# A helical minibinder on a DUF1987 protein

The binder covered a patch of loops and adjoining strand and helix residues on a DUF1987 domain-containing protein from Ekhidna sp. This surface mixed hydrophobic side chains, exposed backbone and a few charges, and the 67-residue minibinder laid two helices across it.

Target sequence: MKKEPQFAFYCIEATEVTPRVYFNLTRGVFEIKGRSYPSNSLSFYKRILDHLTLLQDSGIKLDLSVRIILEYFNTSSSKCLHNLVRKLNEFIEKGHRVQINWYYPYEDEDMKELVEDMNGLFGNKMKVIRAMTH

Starting binder: PLSPASRRALRRARRIMRALADNGNLELLRQFFRETIAEIREEEEDSEEMVAIVTEAYDEILREQAQ

Folding the sequences together gives this model.
Amino acid sequence: MKKEPQFAFYCIEATEVTPRVYFNLTRGVFEIKGRSYPSNSLSFYKRILDHLTLLQDSGIKLDLSVRIILEYFNTSSSKCLHNLVRKLNEFIEKGHRVQINWYYPYEDEDMKELVEDMNGLFGNKMKVIRAMTH
Amino acid sequence: PLSPASRRALRRARRIMRALADNGNLELLRQFFRETIAEIREEEEDSEEMVAIVTEAYDEILREQAQ
Repeated sequence: MKKEPQFAFYCIEATEVTPRVYFNLTRGVFEIKGRSYPSNSLSFYKRILDHLTLLQDSGIKLDLSVRIILEYFNTSSSKCLHNLVRKLNEFIEKGHRVQINWYYPYEDEDMKELVEDMNGLFGNKMKVIRAMTH
Repeated sequence: PLSPASRRALRRARRIMRALADNGNLELLRQFFRETIAEIREEEEDSEEMVAIVTEAYDEILREQAQ
């Protein structure tokens, strides 16, 4: 609820149409979990992407474990997630320690294919992992 | 005594603060410090020990910048 500057720590609570997003710089965790089909995906993801740009410009070296656990995402969210993964790979290319684990739903071959295609565009630096249960 | 996870978080916090200071990002350093103290107080049972450690590191870094 509080509107405070968010550099080191933030949590965006899940809604019916947007995932939970948790970021903690000192513990090295960045997690996106839930479902993503907001009517305005750009508005939802802009805060997350702008924060990554702030981190890029800060001059710190990241040591970050990224977990993406999405049961579903619509086409507009896919574009934003594409940009998110691109930014995360830019950190890796610049020598940051960023490990990206994308968990797709058990037996969701469509999701697996989408994520693998995204991974291939940016050098296959993500681990694409089948969730054991949903 | 502080857990291994808390010790790692404190080492990371010190490293981050020093990097921000070395890059001249003093406003961001102050913001990072305030957010870190708030997070520790919300999440940790031994919060005052961790707050003291982070505060001492922050004060040390600021003193170095003033020289």

All structures and changes in binding described here were computed, not measured. Each step made swaps in the best design so far and was compared with it. Swapped residues belong to the binder, and the partners they touch belong to the target.

## The first helix

The first step was Arg12Lys + Glu44Val. Arg12 had touched the target's Thr26, hydrogen-bonded to Arg27's backbone and formed a salt bridge with Asp63; Glu44 had paired with Arg27. The swaps appeared detrimental to predicted binding. Lys12 kept Thr26 and bonded to Asp63's backbone, but both salt bridges vanished, a plausible cause.

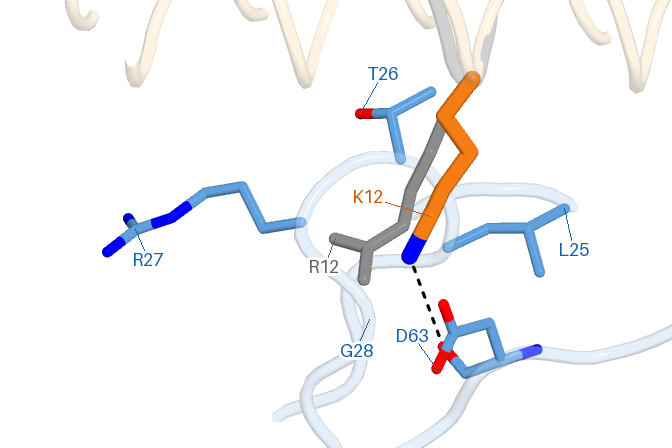
Arg12Lys near the target's Thr26, Arg27 and Asp63, with the old side chain gray, the new one orange and target residues blue. The close-ups each come from a single predicted structure, whose polar contacts are dashed; the discussion ignores those that don't recur across predictions.

Ala19Gln replaced an alanine resting on the target's Ile60. Predicted binding rose, and the swap was kept. Glutamine retained that contact and hydrogen-bonded to Lys61's backbone, probably benefiting from its longer reach and polar tip.

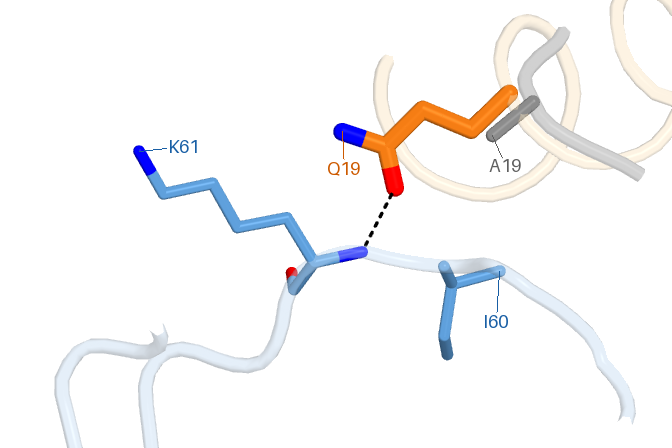
Ala19Gln beside the target's Ile60 and Lys61.

## Around the target's phenylalanines

In Leu28Lys + Glu39Arg, the leucine had lain against the target's Phe7 and Ser58, and the glutamate against Phe9. Modelled binding was judged equivalent, so neither swap was kept. Contacts with Ser58 were lost, but both new residues still met their phenylalanines, perhaps through their hydrocarbon stems.

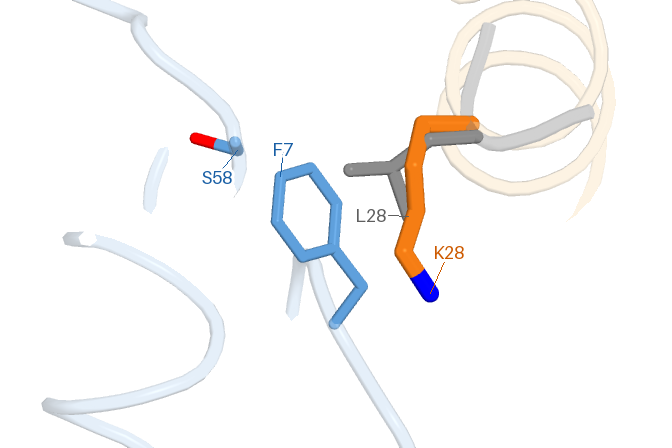
Leu28Lys with the target's Phe7 and Ser58.

Phe32Glu + Glu39Arg again changed the Phe9 contact and removed a ring nestled among the target's Phe7, Ala8, Leu25 and Thr26. This lowered predicted affinity sharply, leaving no reliable binding arrangement. Since Arg39 had just been tolerated, suspicion fell on placing a charge in Phe32's largely hydrophobic seat.

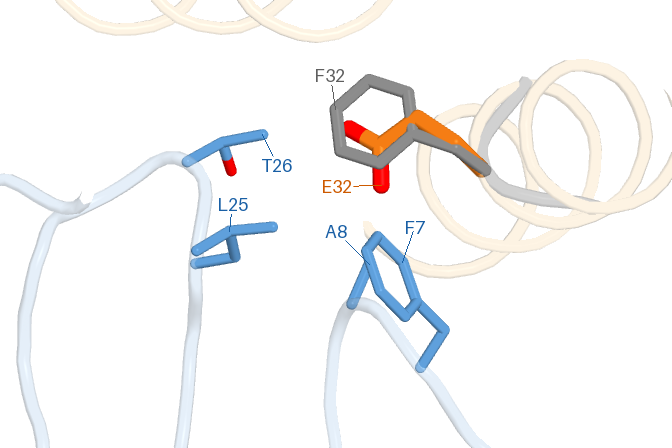
Phe32Glu amid the target's Phe7, Ala8, Leu25 and Thr26.

Next came Ala9Ile + Glu35Tyr. Ala9 had grazed the target's Thr26, while Glu35 lay along Gln6 to Phe9 and hydrogen-bonded to the backbone of Phe7, Ala8 and Phe9. Computed binding went down. Ile9 made only glancing contacts and Tyr35 touched just Ala8, so the lost backbone bonds were a likely cost.

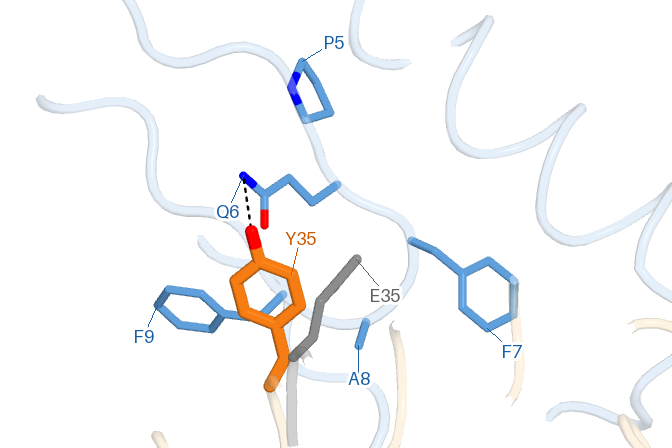
Glu35Tyr along the target's Pro5 to Phe9.

Ala13Gly trimmed a residue that only brushed the target's Thr26. It appeared inconsequential for predicted binding and was not kept. Glycine brushed Thr26 too, suggesting the methyl group added little.

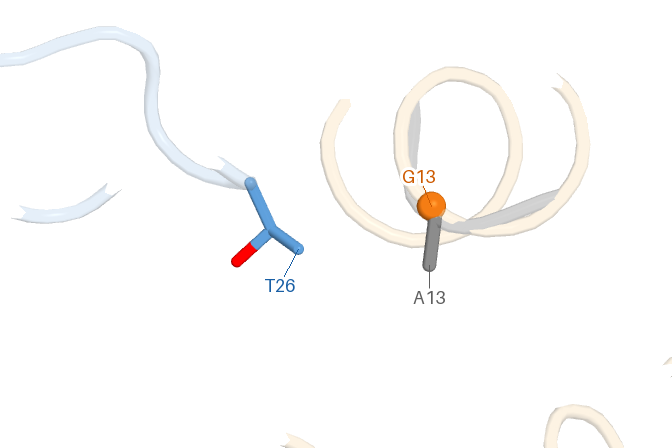
Ala13Gly near the target's Thr26.

Leu28Ala + Glu35Asn shortened both the leucine on the target's Phe7 and Ser58 and the glutamate bonded to its backbone. Predicted binding dropped steeply, and the binder could not be placed with confidence. Reduced packing and a shorter, uncharged hydrogen-bonding group could each have contributed.

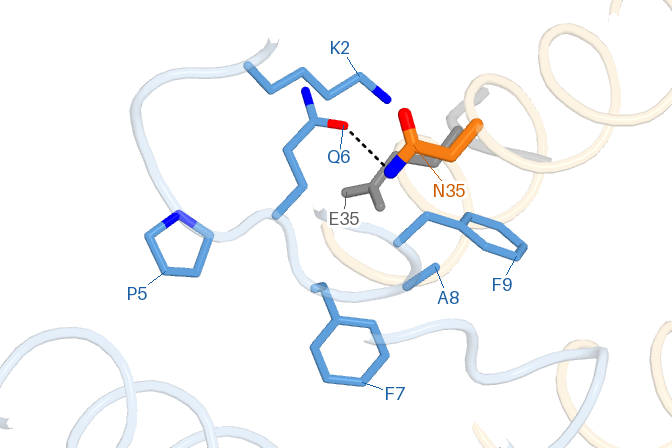
Glu35Asn facing the target's Phe7, Ala8 and Phe9.

Ala9Leu + Leu20His changed the alanine near the target's Thr26 and a leucine that had contacted Phe7 and Ile60. Modelled binding was judged far worse, again without a dependable structure. Polar histidine may have suited those greasy neighbours poorly, though added bulk at position 9 could also have mattered.

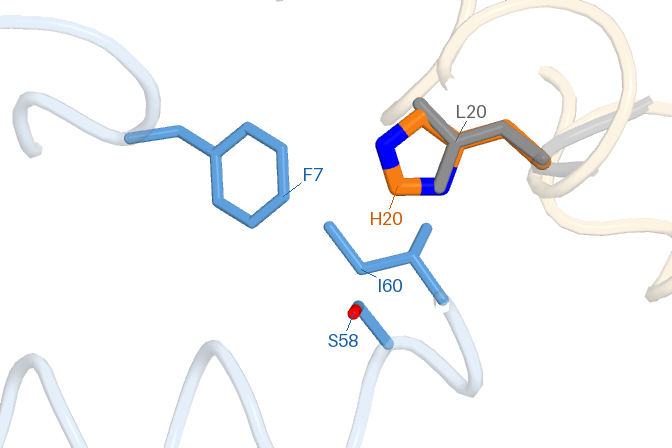
Leu20His, laid onto the earlier design's pose, with the target's Phe7, Ser58 and Ile60.

## The two ends of the interface

In Ser6Asp + Glu39Tyr, the serine had lacked a steady partner and the glutamate had leaned on the target's Phe9. The pair raised predicted affinity and was carried forward. Asp6 formed a salt bridge with Arg27, while Tyr39 lay against Phe9 and hydrogen-bonded to Asn24. Either could explain the gain.

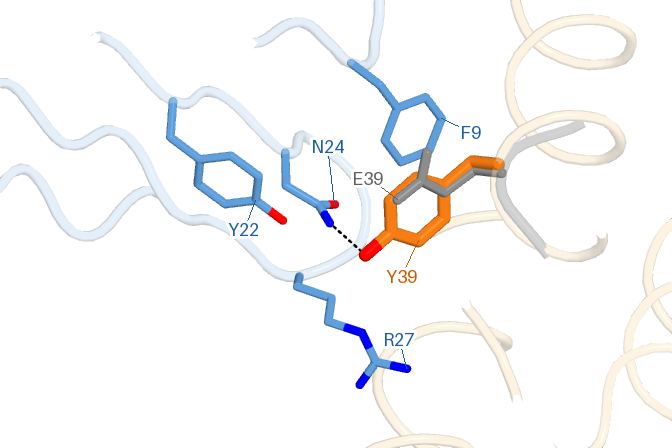
Glu39Tyr among the target's Phe9, Tyr22, Asn24 and Arg27.

Asn23Leu + Asn25Lys altered the turn between the helices. Asn23 had bonded to the backbone of the target's Ser58 and Gly59, while Asn25 now only skimmed Asp57 and Ser58. Computed binding went up, and both swaps stayed. Leu23 covered Gly59; Lys25 rested on Ser58 and bonded to Asp57's backbone, where a positive charge may suit the end of a target helix. Farther away, the binder's Tyr39, Glu42 and Glu43 gained contacts with the target's Met1.

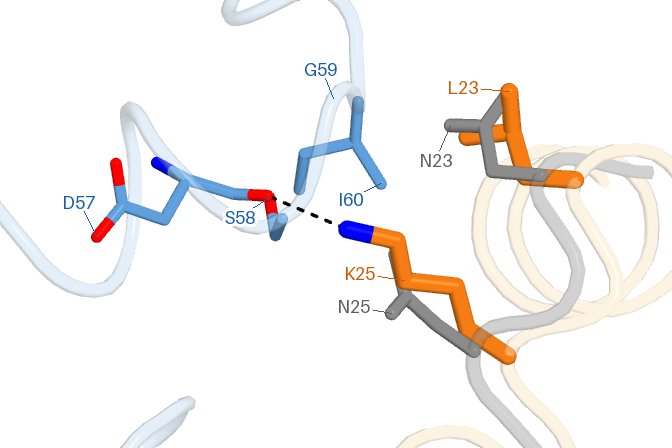
Asn23Leu + Asn25Lys beside the target's Asp57 to Ile60.

## Facing Thr26, Arg27 and Ile60

Ala9Asp changed an alanine that by now sat against the target's Arg27. It appeared detrimental to predicted binding. Asp9 formed a salt bridge with Arg27, but the binder's Asp6 lost its own, and Phe32 left the target's Thr26. The new charge seemed to displace an interaction instead of adding one.

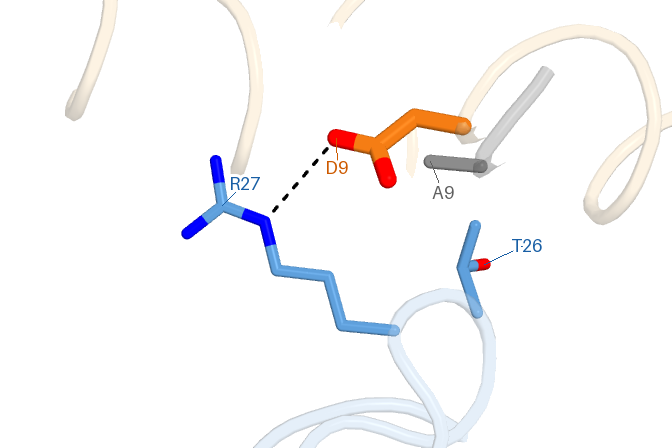
Ala9Asp near the target's Thr26 and Arg27.

Asp6Leu + Leu20Phe replaced the aspartate paired with the target's Arg27 and the leucine on Ile60. Predicted binding fell heavily. Leu6 offered no salt bridge. Phe20 reached Phe7, Ser58 and Ile60, yet the binder's Leu28 lost Phe7, suggesting that the ring crowded its neighbour.

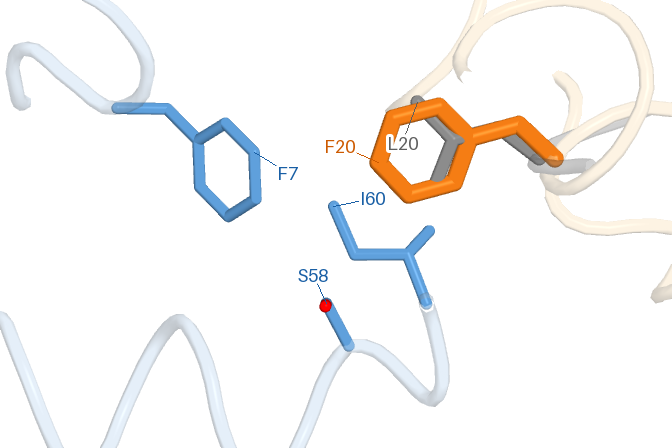
Leu20Phe with the target's Phe7, Ser58 and Ile60.

Ala13Glu + Gln31Asn changed residues in faint contact with the target's Thr26 and Phe7, respectively. Modelled binding was judged much worse. Asn31 had no steady partner, and Glu13 pressed on Thr26 while the binder's Arg12 lost it and Phe32 lost the target's Leu25. Position 13 may have lacked room for a larger residue, though the swaps were not separated.

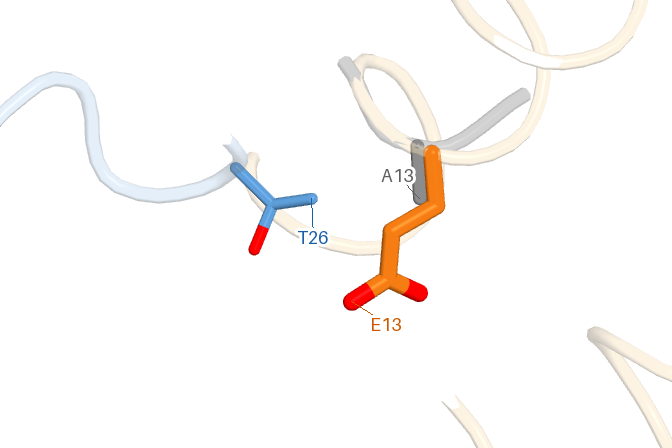
Ala13Glu against the target's Thr26.

## The target's N-terminus and the Arg27 edge

Glu42Gly + Glu43Phe removed two glutamates hydrogen-bonded to the backbone of the target's Met1. This lowered predicted affinity. Gly42 made no steady contact, and Phe43 reached Phe9 as the binder's Glu35 and Thr36 stopped packing there. The ring apparently did not repay those losses, and glycine may have loosened the helix.

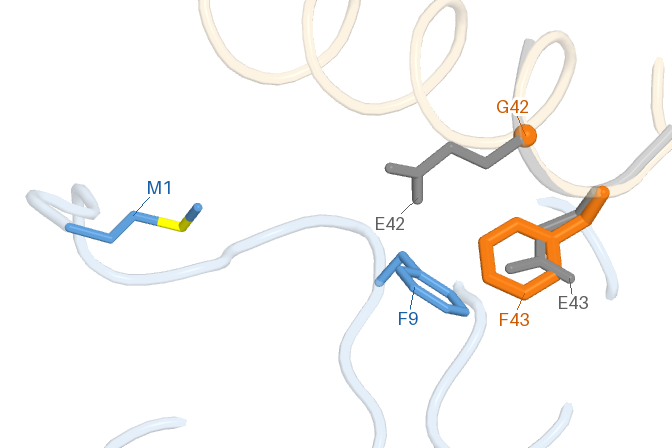
Glu42Gly + Glu43Phe near the target's Met1 and Phe9.

Ala5Glu altered a residue on the fringe of the target's Arg27. Computed binding stayed put, and the swap was set aside. Glu5 remained just as peripheral, its charge forming no salt bridge.

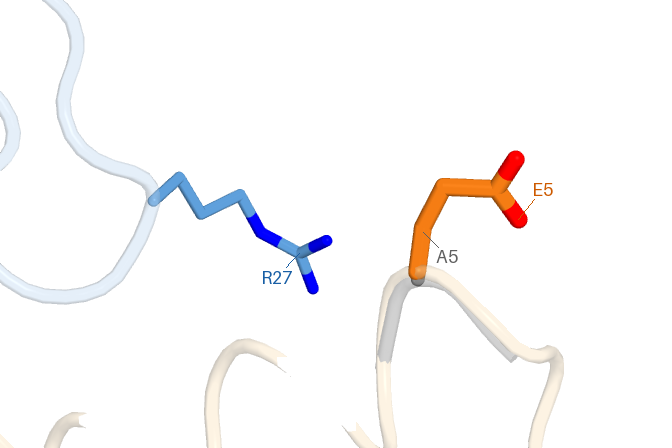
Ala5Glu near the target's Arg27.

Ala9Val + Gln31Leu changed the alanine on the target's Arg27 and the glutamine grazing Phe7. The pair appeared detrimental to predicted binding. Val9 met Thr26 and Leu31 met Pro5 and Phe7, but the binder's Asp6 salt bridge and Phe32's contact with Thr26 disappeared. Ala9Asp had caused those same losses, hinting that position 9 had little spare room.

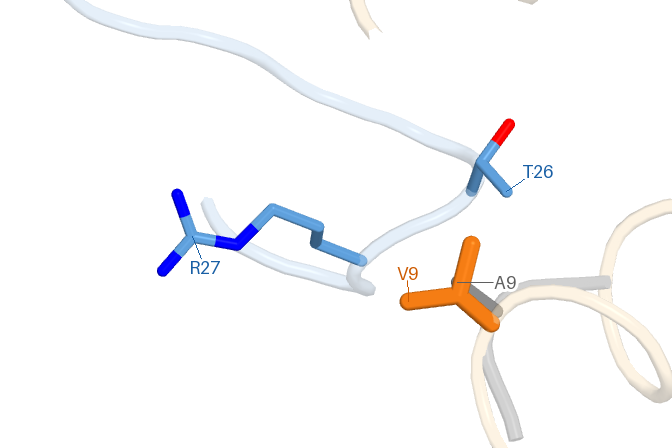
Ala9Val between the target's Thr26 and Arg27.

## Along the target's exposed backbone

Leu28Met + Glu35Pro replaced the leucine on the target's Phe7 and Ser58 and the glutamate bonded to the Phe7 to Phe9 backbone. Predicted binding plunged. Met28 kept both partners, whereas Pro35 hardly reached Ala8. Proline was the likelier cause, since it lost those bonds and tends to distort helices.

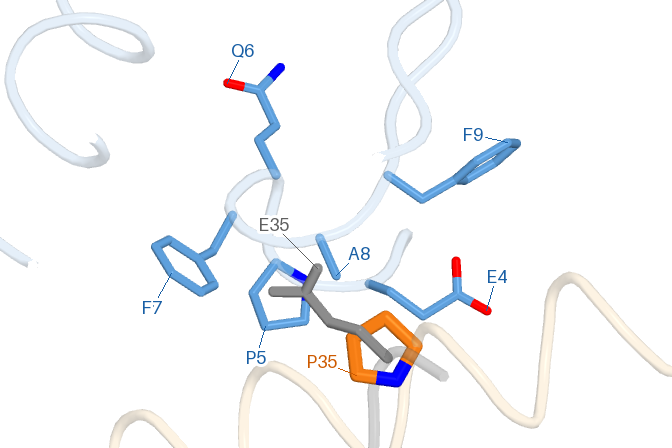
Glu35Pro opposite the target's Glu4 to Phe9.

In Leu23Arg + Lys25Ile, the leucine had covered the target's Gly59, and the lysine had touched Ser58 and bonded to Asp57's backbone. Modelled binding was judged worse. Arg23 kept Gly59 and gained a bond to Ser58's backbone, while Ile25 kept only Ser58. Losing the Asp57 bond may have outweighed the new one.

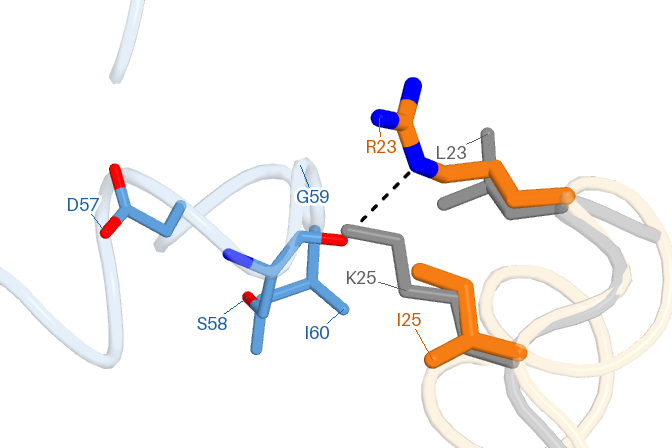
Leu23Arg + Lys25Ile beside the target's Asp57 to Ile60.

Ala5Leu + Glu42Tyr changed the alanine skirting the target's Arg27 and a glutamate bonded to Met1's backbone. The swaps lowered predicted affinity. Leu5's backbone bonded to Arg27, but Tyr42 found no steady partner and the binder's Glu35 no longer packed on the target's Phe7 and Phe9. The second helix may have been less well seated.

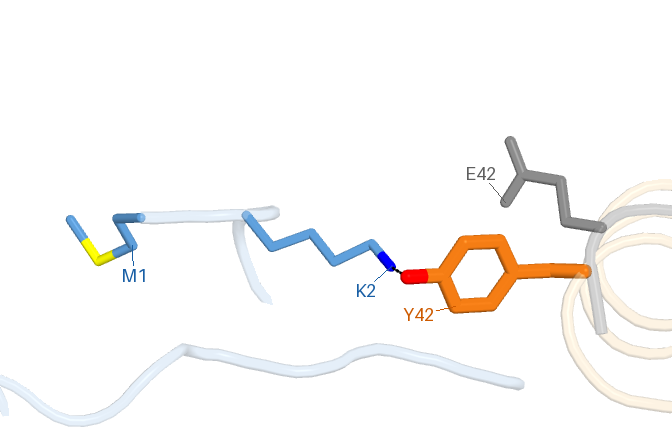
Glu42Tyr near the target's Met1 and Lys2.

## The whole interface

The best design overall carried Ser6Asp + Ala19Gln + Asn23Leu + Asn25Lys + Glu39Tyr. It was predicted to bind far better than the starting design, with a confidently modelled interface.

Final binder: PLSPADRRALRRARRIMRQLADLGKLELLRQFFRETIAYIREEEEDSEEMVAIVTEAYDEILREQAQ

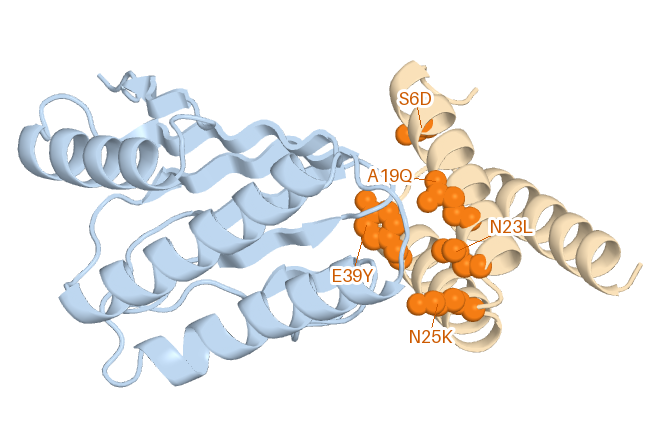
The final complex, with the target pale blue, the binder pale orange and side chains that differ from the start as orange spheres.

The predictions favored a hydrophobic centre, with the binder's Ile16, Leu20, Leu28 and Phe32 covering the target's Phe7, Leu25 and Ile60. Beside it, they favored glutamate at binder position 35 to grip the target's Phe7 to Phe9 backbone; every variant replacing it fared worse, though each carried a second swap.

Around that centre, they favored side chains matched to specific target partners: Arg12 for Asp63, Asp6 and Glu44 for Arg27, Tyr39 for Phe9 and Asn24, and Leu23 for Gly59. Exposed target backbone suited long polar residues, with Gln19 reaching Lys61, Lys25 reaching Asp57, and Glu42 and Glu43 reaching Met1. Of the kept swaps, only Ala19Gln was tested alone.

The predictions argued for keeping binder positions 9 and 13 small, and against charge at 32, rings at 20, proline at 35 and any new contact that displaced an existing one.